User: The target is an RNA polymerase sigma factor from Bacillota.

Target sequence: MDDIQMVEAIKAGDKEAFDQLYGKYHLMLYRTAYLILGNSYDAEDVLQDTFVSAYKNMSALKDHTKLKTWLYAILKNRAYKKYNKNQREFPEQDILEKIEVKGTENSQEDKIALEDEIQICLMNLKPKLREVIVLYYYNDFTIAEIAQICGSFQGTVKSRLYKARKDLKRELEKLNSEVVLPKREEAND

Starting binder sequence: QDAIFSFLSFPEQFLYKIYTKLVRMKRSGISDDDDDDDDEEEAADDEELIAAAARLLSFFLSR

In silico complex, binder last:
């Protein structure tokens, strides 16, 4: 069932069509929320809110060809709202504490994994920059699609992508020099 | 390559995808299209991002 057929069926009350919508999109929506928010608990919460909102508001989707960008717009707005709430309740240091650290189950295995260091690099980007670079490179949306998702002009999206790439480059270079490269250089000697 | 992708964490998948997309754009050539904002400064920054991503990915995959 393609997206147009799914939207039409859901509007007609077909519950199996909504289950197909969930099955098609939930994993990539979750991964996107995870990359934006840095932890599984907030990502799961935002994912649930996204599908609840989609279910309630499907009648508002007029152009059935835009189902995917519409879902990601809901996701992005819920993620940004969650991020801002976190900033008010847990300013500064608490956001880094909410980043999920994989392998925390065993203390010898609890050293910060490099995957978590990459996520920290992402979290050091401003949220509006982080969301566009994730949508463009992880989700493979076009500039035009991201403009729709974000409610922004395409020029704004291009500008944010350029700045996000520069900021990410700086974060990755810092990570290479502080964690990876010095240890490897010492080992080779 | 795609088999290795399924074993990567989400942040590692993101890094892999940004690397591959930037490399692919580079291979499309100089005259691929004239995105209205392309210039030499932007291309140089992308090269540095590719290199930084490549070093980290090489480190992860070699472990």
């Amino acid at each position: 069932m393609d997206d147009i057929q799914m939207v039409e069926a859901i509007k007609a009350g077909d519950k199996e069509a909504f289950d197909q919508l969930y099955g098609k999109y939930h994993l990539m929506l979750y991964r996107t929320a995870y990359l934006i928010l840095g932890n599984s608990y907030d990502a799961e919460d935002v994912l649930q809110d996204t599908f609840v909102s989609a279910y309630k508001n499907m009648s508002a989707l007029k152009d059935h060809t835009k189902l995917k960008t519409w879902l990601y717009a809901i996701l992005k707005n819920r993620a940004y709202k969650k991020y801002n709430k976190n900033q008010r309740e847990f300013p500064e240091q608490d956001i880094l504490e909410k980043i999920e650290v994989k392998g925390t189950e065993n203390s010898q295995e609890d050293k910060i994994a490099l995957e978590d260091e990459i996520q920290i690099c992402l979290m050091n980007l401003k949220p509006k920059l982080r969301e566009v670079i994730v949508l463009y490179y992880y989700n493979d949306f076009t500039i035009a699609e991201i403009a729709q998702i974000c409610g922004s002009f395409q020029g704004t999206v291009k500008s944010r992508l350029y700045k996000a790439r520069k900021d990410l480059k700086r974060e990755l270079e810092k990570l290479n020099s502080e964690v990876v490269l010095p240890k490897r250089e010492e080992a080779n000697d | 390559q795609d088999a290795i992708f399924s074993f990567l964490s989400f942040p590692e998948q993101f890094l892999y995808k940004i690397y591959t997309k930037l490399v692919r754009m580079k291979r499309s050539g100089i005259s691929d299209d004239d995105d209205d904002d392309d210039d030499e400064e932007e291309a140089a920054d992308d090269e540095e991002l590719i290199a930084a991503a490549a070093r980290l990915l090489s480190f992860f995959l070699s472990r």

Model: All structures and affinity changes here are a computational model's predictions, not measurements.

User: What does Q13E/D45N do to the binder?

Model: It is expected to reduce affinity. E13 gains a salt bridge to target R31, but N45 gives up the aspartate's hydrogen bond to target Y162 and salt bridge to K169. Binder K17 also loses its salt bridge to target D140. The losses seem to outweigh the gain.

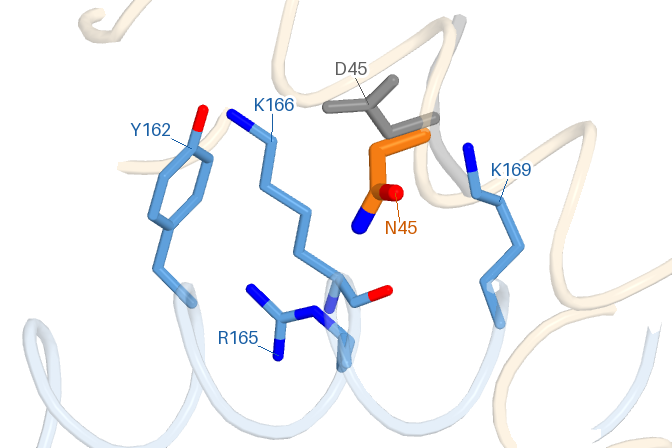
D45N near target Y162, R165, K166 and K169, with the old side chain gray, the new one orange and target residues blue. Each close-up shows one of several predicted models, with close polar atoms joined by dashes; the discussion ignores those that don't recur across predictions.

User: And F14Y/A52R?

Model: A large drop in affinity is expected, and no reliable binding pose emerges. Binder F14 normally sits in a hydrophobic pocket formed by target L35, L122, I133, V134, Y138 and L168. Burying a hydroxyl there may be costly, though the bulky R52 could also contribute.

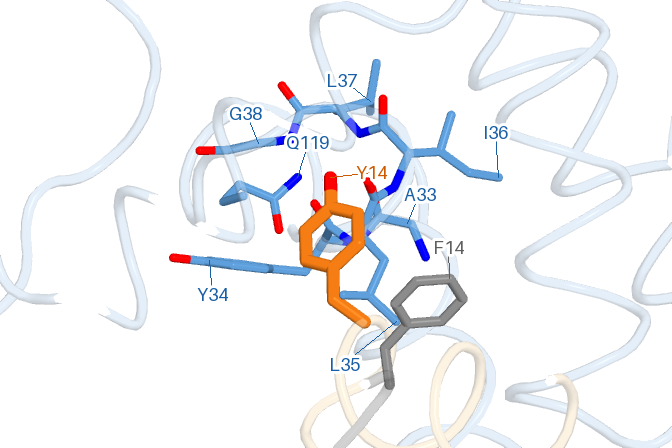
F14Y overlaid on the parent pose, near target Y34, L35 and Q119.

User: How about F14W/L56I?

Model: This pair is expected to reduce affinity sharply. W14 stays in the pocket but trades target V134 for I118, while I56 keeps target L175 and loses L172 and N176. Tryptophan may be too large, but the two effects cannot be separated.

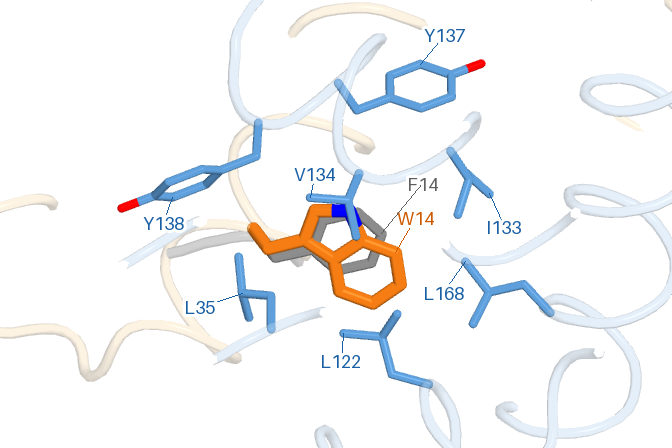
F14W among target L35, L122, I133, V134 and Y138.

User: What happens with D45M/L56R?

Model: The design is expected to enhance affinity, and it becomes the parent sequence. On the binder's third helix, M45 replaces polar bonds with packing against target Y162, R165, K166 and K169, whose long side chains offer nonpolar surface. R56 leaves target L172 but forms a salt bridge to E117 and a hydrogen bond to N176. Either replacement could supply the gain.

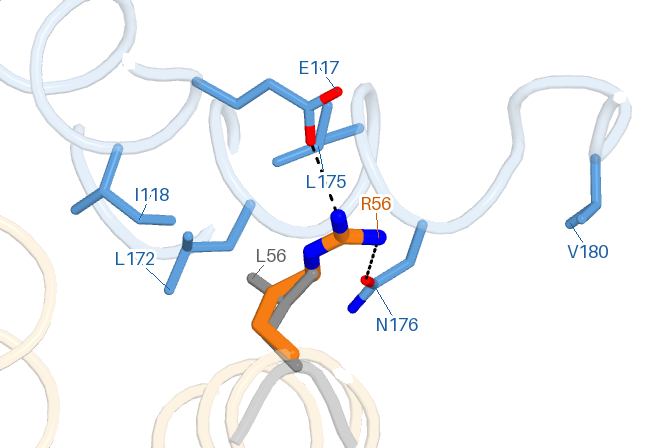
L56R with target E117, L175 and N176.

User: What about K17L/L49I?

Model: Expected affinity is about the same, so the parent sequence stays. L17 still touches target Y138 but loses the salt bridge to D140. I49 keeps target R165 and K169 while losing L168, suggesting that a similar hydrophobic side chain can serve here.

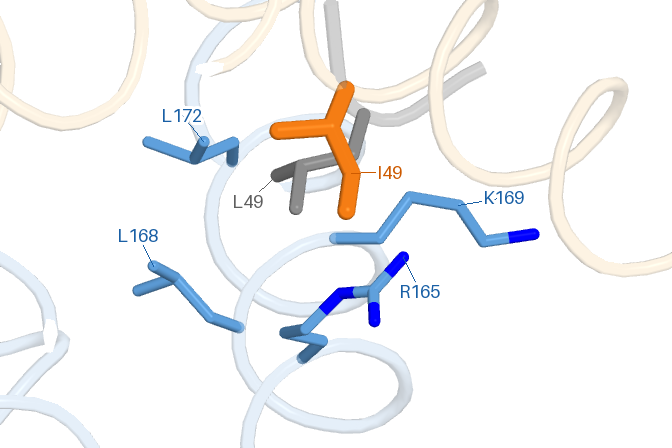
L49I beside target R165, L168 and K169.

User: And L22A/L49Q?

Model: Affinity is expected to fall steeply, and the pose shifts. Binder L22 only grazes the target, and A22 has no lasting contact. Q49 keeps target K169 but loses R165 and L168, so a polar group at this packing position is the likelier cause.

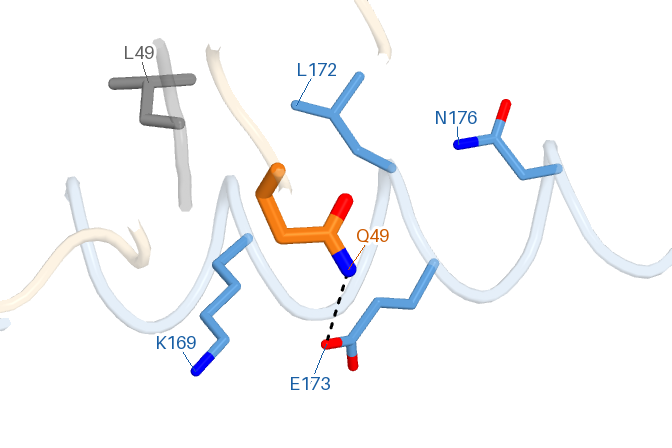
L49Q near target K169 and L172, with the old binder overlaid on the new pose.

User: What does F14D/L49Q do?

Model: It is expected to reduce affinity greatly, leaving no dependable pose. Aspartate would put a charge in the target's hydrophobic pocket while removing the ring that fills it. L49Q may add to the damage.

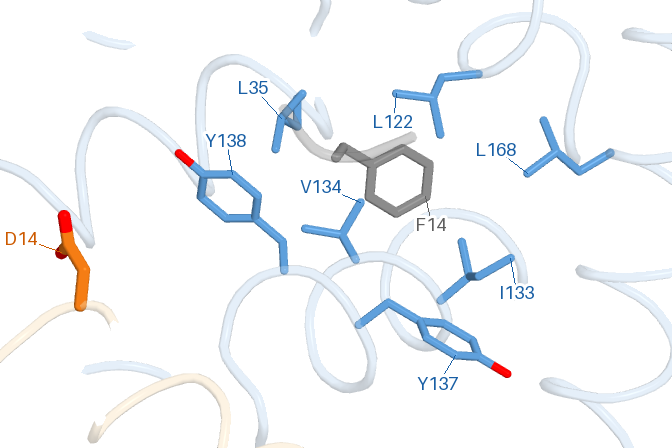
F14D overlaid on the parent pose, among target L35, L122, I133 and V134.

User: How does I18M/D46N fare?

Model: Enhanced affinity is expected, and both replacements join the parent sequence. M18, on the binder's second helix, keeps target Y137 and reaches L168 instead of I133. N46 hydrogen-bonds to target R165 in place of a salt bridge. Binder F14 also gains target Y137, while binder L49 loses target L168. Flexible methionine may fit better, but neither replacement is tested alone.

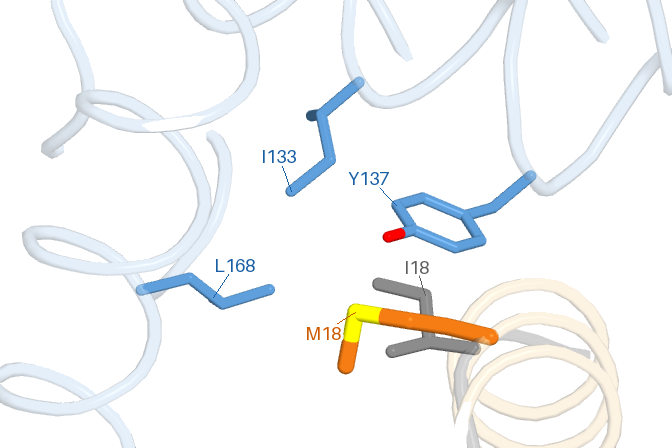
I18M with target I133, Y137 and L168.

User: And E48M/L49M?

Model: These are expected to reduce affinity. M48 escapes the like charge of target E173 but forfeits the salt bridge to K169. M49 trades target R165 for L168 and L172, which apparently does not compensate.

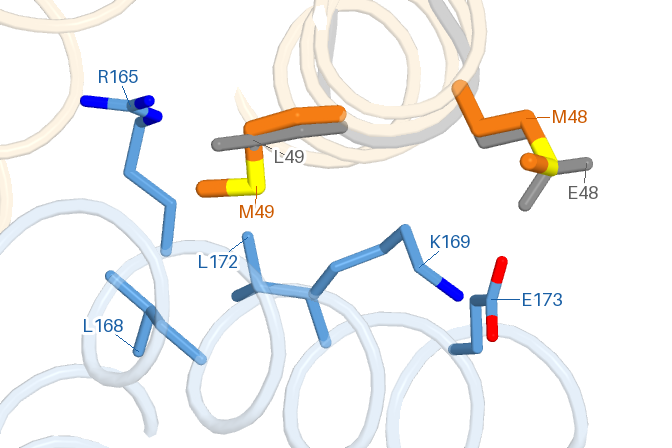
E48M/L49M near target R165, L168, K169, L172 and E173.

User: What about E41T/R56W?

Model: Little change in affinity is expected, and neither is kept. Binder position 41 hardly reaches target Y162 with either residue. W56 loses the salt bridge to target E117 but keeps the N176 hydrogen bond and adds packing on I118 and L172, perhaps an even exchange.

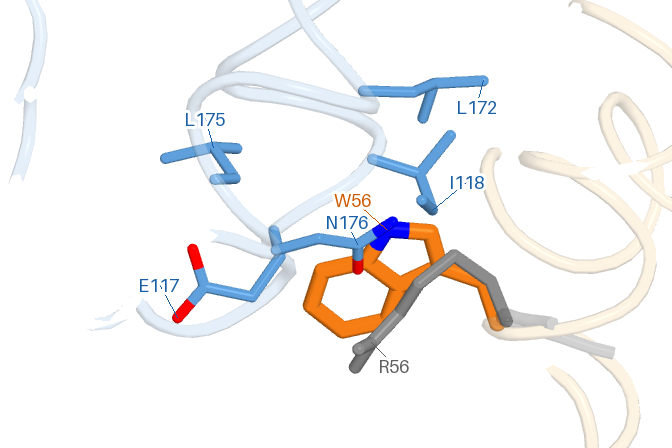
R56W among target E117, I118, L172, L175 and N176.

User: What happens with M45F/E48L?

Model: The expectation is reduced affinity. F45 loses target Y162 and R165, perhaps because a rigid ring follows this surface less well than methionine. L48 cannot form the salt bridge to target K169, a loss shared with the E48M design.

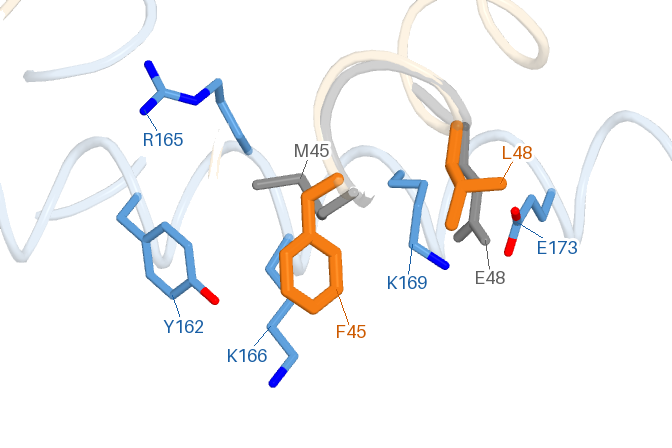
M45F/E48L near target Y162, R165, K166 and K169.

User: And F10L/A52E?

Model: Affinity is expected to hold roughly steady, so the parent sequence stands. L10 keeps target R31, Y34 and L35, exchanging Y30 for Y138. E52 adds a hydrogen bond to target N176 but approaches the negative E173, and these effects may cancel.

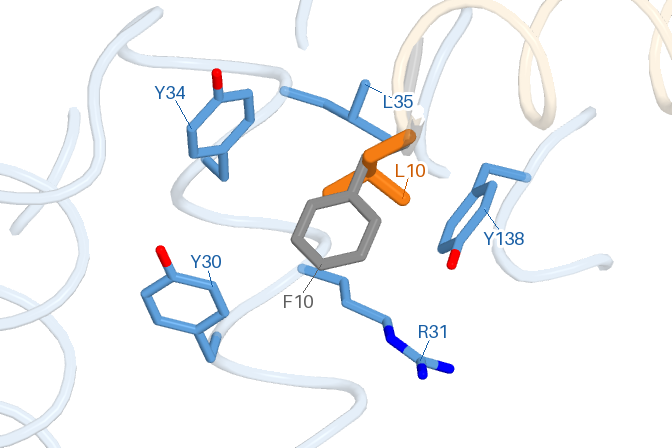
F10L with target Y30, R31, Y34, L35 and Y138.

User: How about Q13L/F60Y?

Model: The pair is expected to leave affinity essentially unchanged and is not carried forward. L13 packs against target Y138 instead of hydrogen-bonding to it. Y60 keeps target I118 and adds a hydrogen bond to E117, with no evident net benefit.

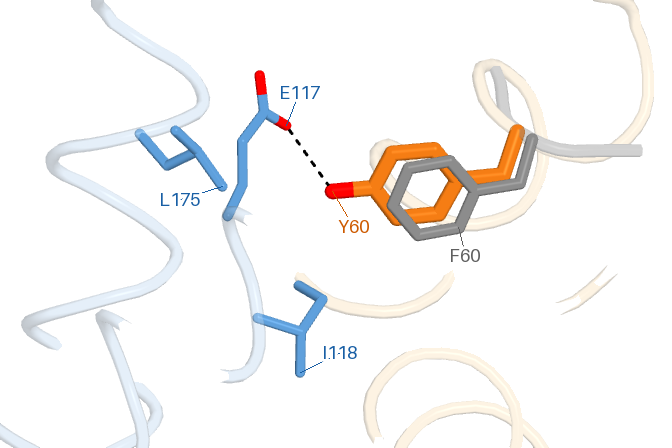
F60Y beside target E117 and I118.

User: What does L15M/D32E do?

Model: No real difference in affinity is expected, and the parent sequence remains. M15 touches target I118 and L172 just as leucine does. Binder position 32 lies in a loop with no persistent target contact before or after.

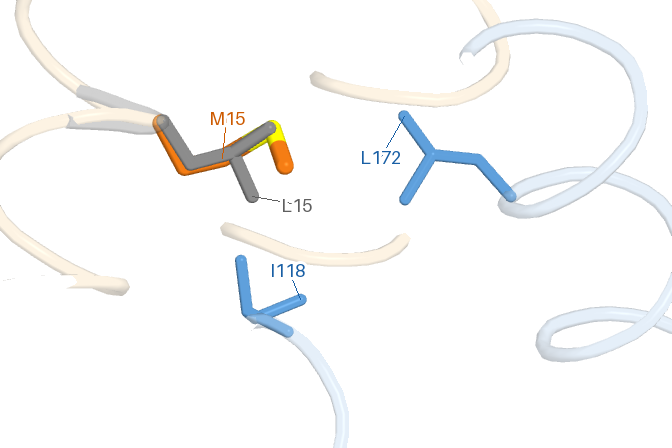
L15M against target I118 and L172.

User: And Q13L/K17E?

Model: Expected affinity is again similar, so neither is adopted. L13 rests on target Y138, while E17 loses lysine's bonds to target D140 and the Y138 backbone. Together with the K17L design, this suggests those bonds are dispensable.

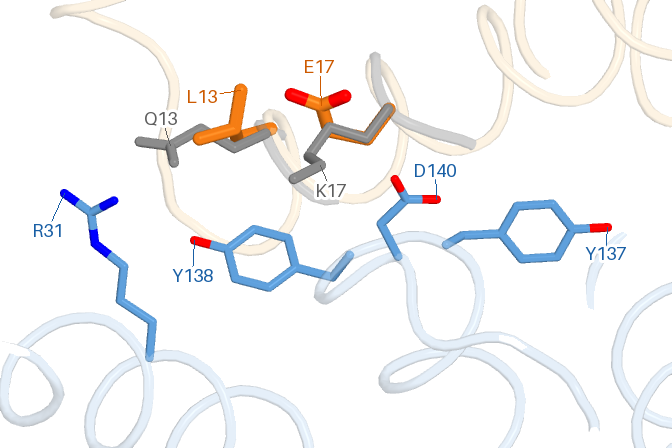
Q13L/K17E near target Y137, Y138 and D140.

User: What about E42Q/L49A?

Model: This design is expected to reduce affinity substantially. Q42 stays on target Y162 but loses the salt bridge to R165. The short A49 also loses target R165, touching only K169. Either loss could be responsible.

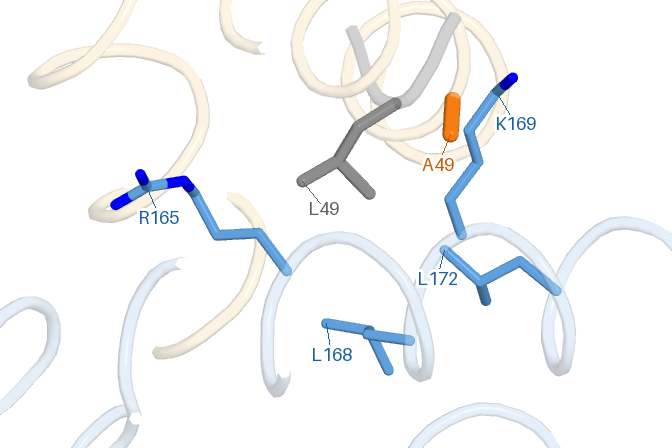
L49A near target R165, L168, K169 and L172.

User: How does E42A/R56Q fare?

Model: Affinity is expected to stay about level, and the parent sequence is retained. A42 also lacks the salt bridge to target R165, which points to L49A as the likelier problem in the previous design. Q56 loses the salt bridge to target E117 but keeps the N176 hydrogen bond, a feature it shares with arginine and tryptophan.

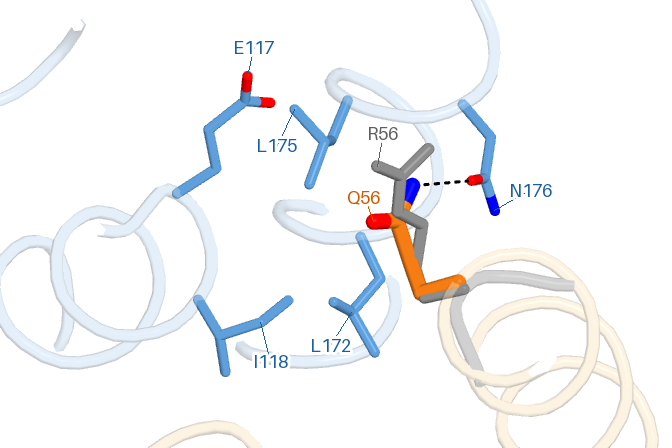
R56Q with target E117, I118, L175 and N176.

User: And F14Y/A52N?

Model: A severe reduction in affinity is expected, with no trustworthy pose to inspect. Both F14Y designs fail this way, whereas binder position 52 accepts glutamate. That implicates the hydroxyl in the pocket, although F14Y is never tested alone.

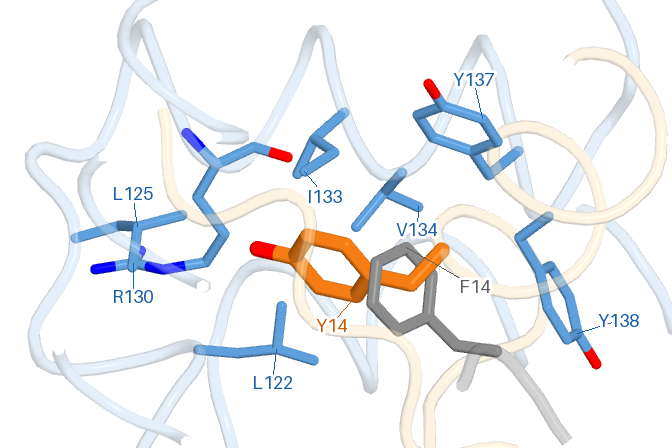
F14Y overlaid on the parent pose, near target L122, I133, V134 and Y138.

User: Which sequence comes out best?

Model: The best carries I18M/D45M/D46N/L56R. It is expected to enhance affinity greatly over the start, and its interface is predicted with confidence.

Final binder sequence: QDAIFSFLSFPEQFLYKMYTKLVRMKRSGISDDDDDDDDEEEAAMNEELIAAAARRLSFFLSR

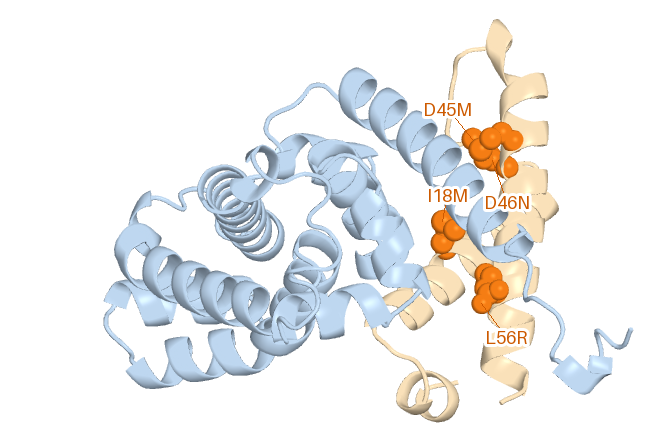
The final complex, with the target pale blue, the binder pale orange and side chains that differ from the start as orange spheres.

User: What does this target want from a binder?

Model: The predictions favor a hydrophobic core presented by two helices. Binder F14 appears central, filling the pocket around target L35, L122, I133 and V134. Around it, they favor phenylalanine or leucine at binder position 10, leucine or methionine at 15, and methionine at 18, paired with asparagine at 46.

Along target Y162 to K169, they favor methionine at binder position 45, glutamate at 48 to pair with target K169, and leucine or isoleucine at 49. At 56, arginine, tryptophan and glutamine fare alike, each touching target L175 and hydrogen-bonding to N176. Binder positions 13, 17 and 60 seem more forgiving.

They disfavor larger, hydroxyl-bearing or charged side chains at 14, small or polar ones at 49, and nonpolar ones at 48. Because the replacements all come in pairs, each single-position preference remains an inference.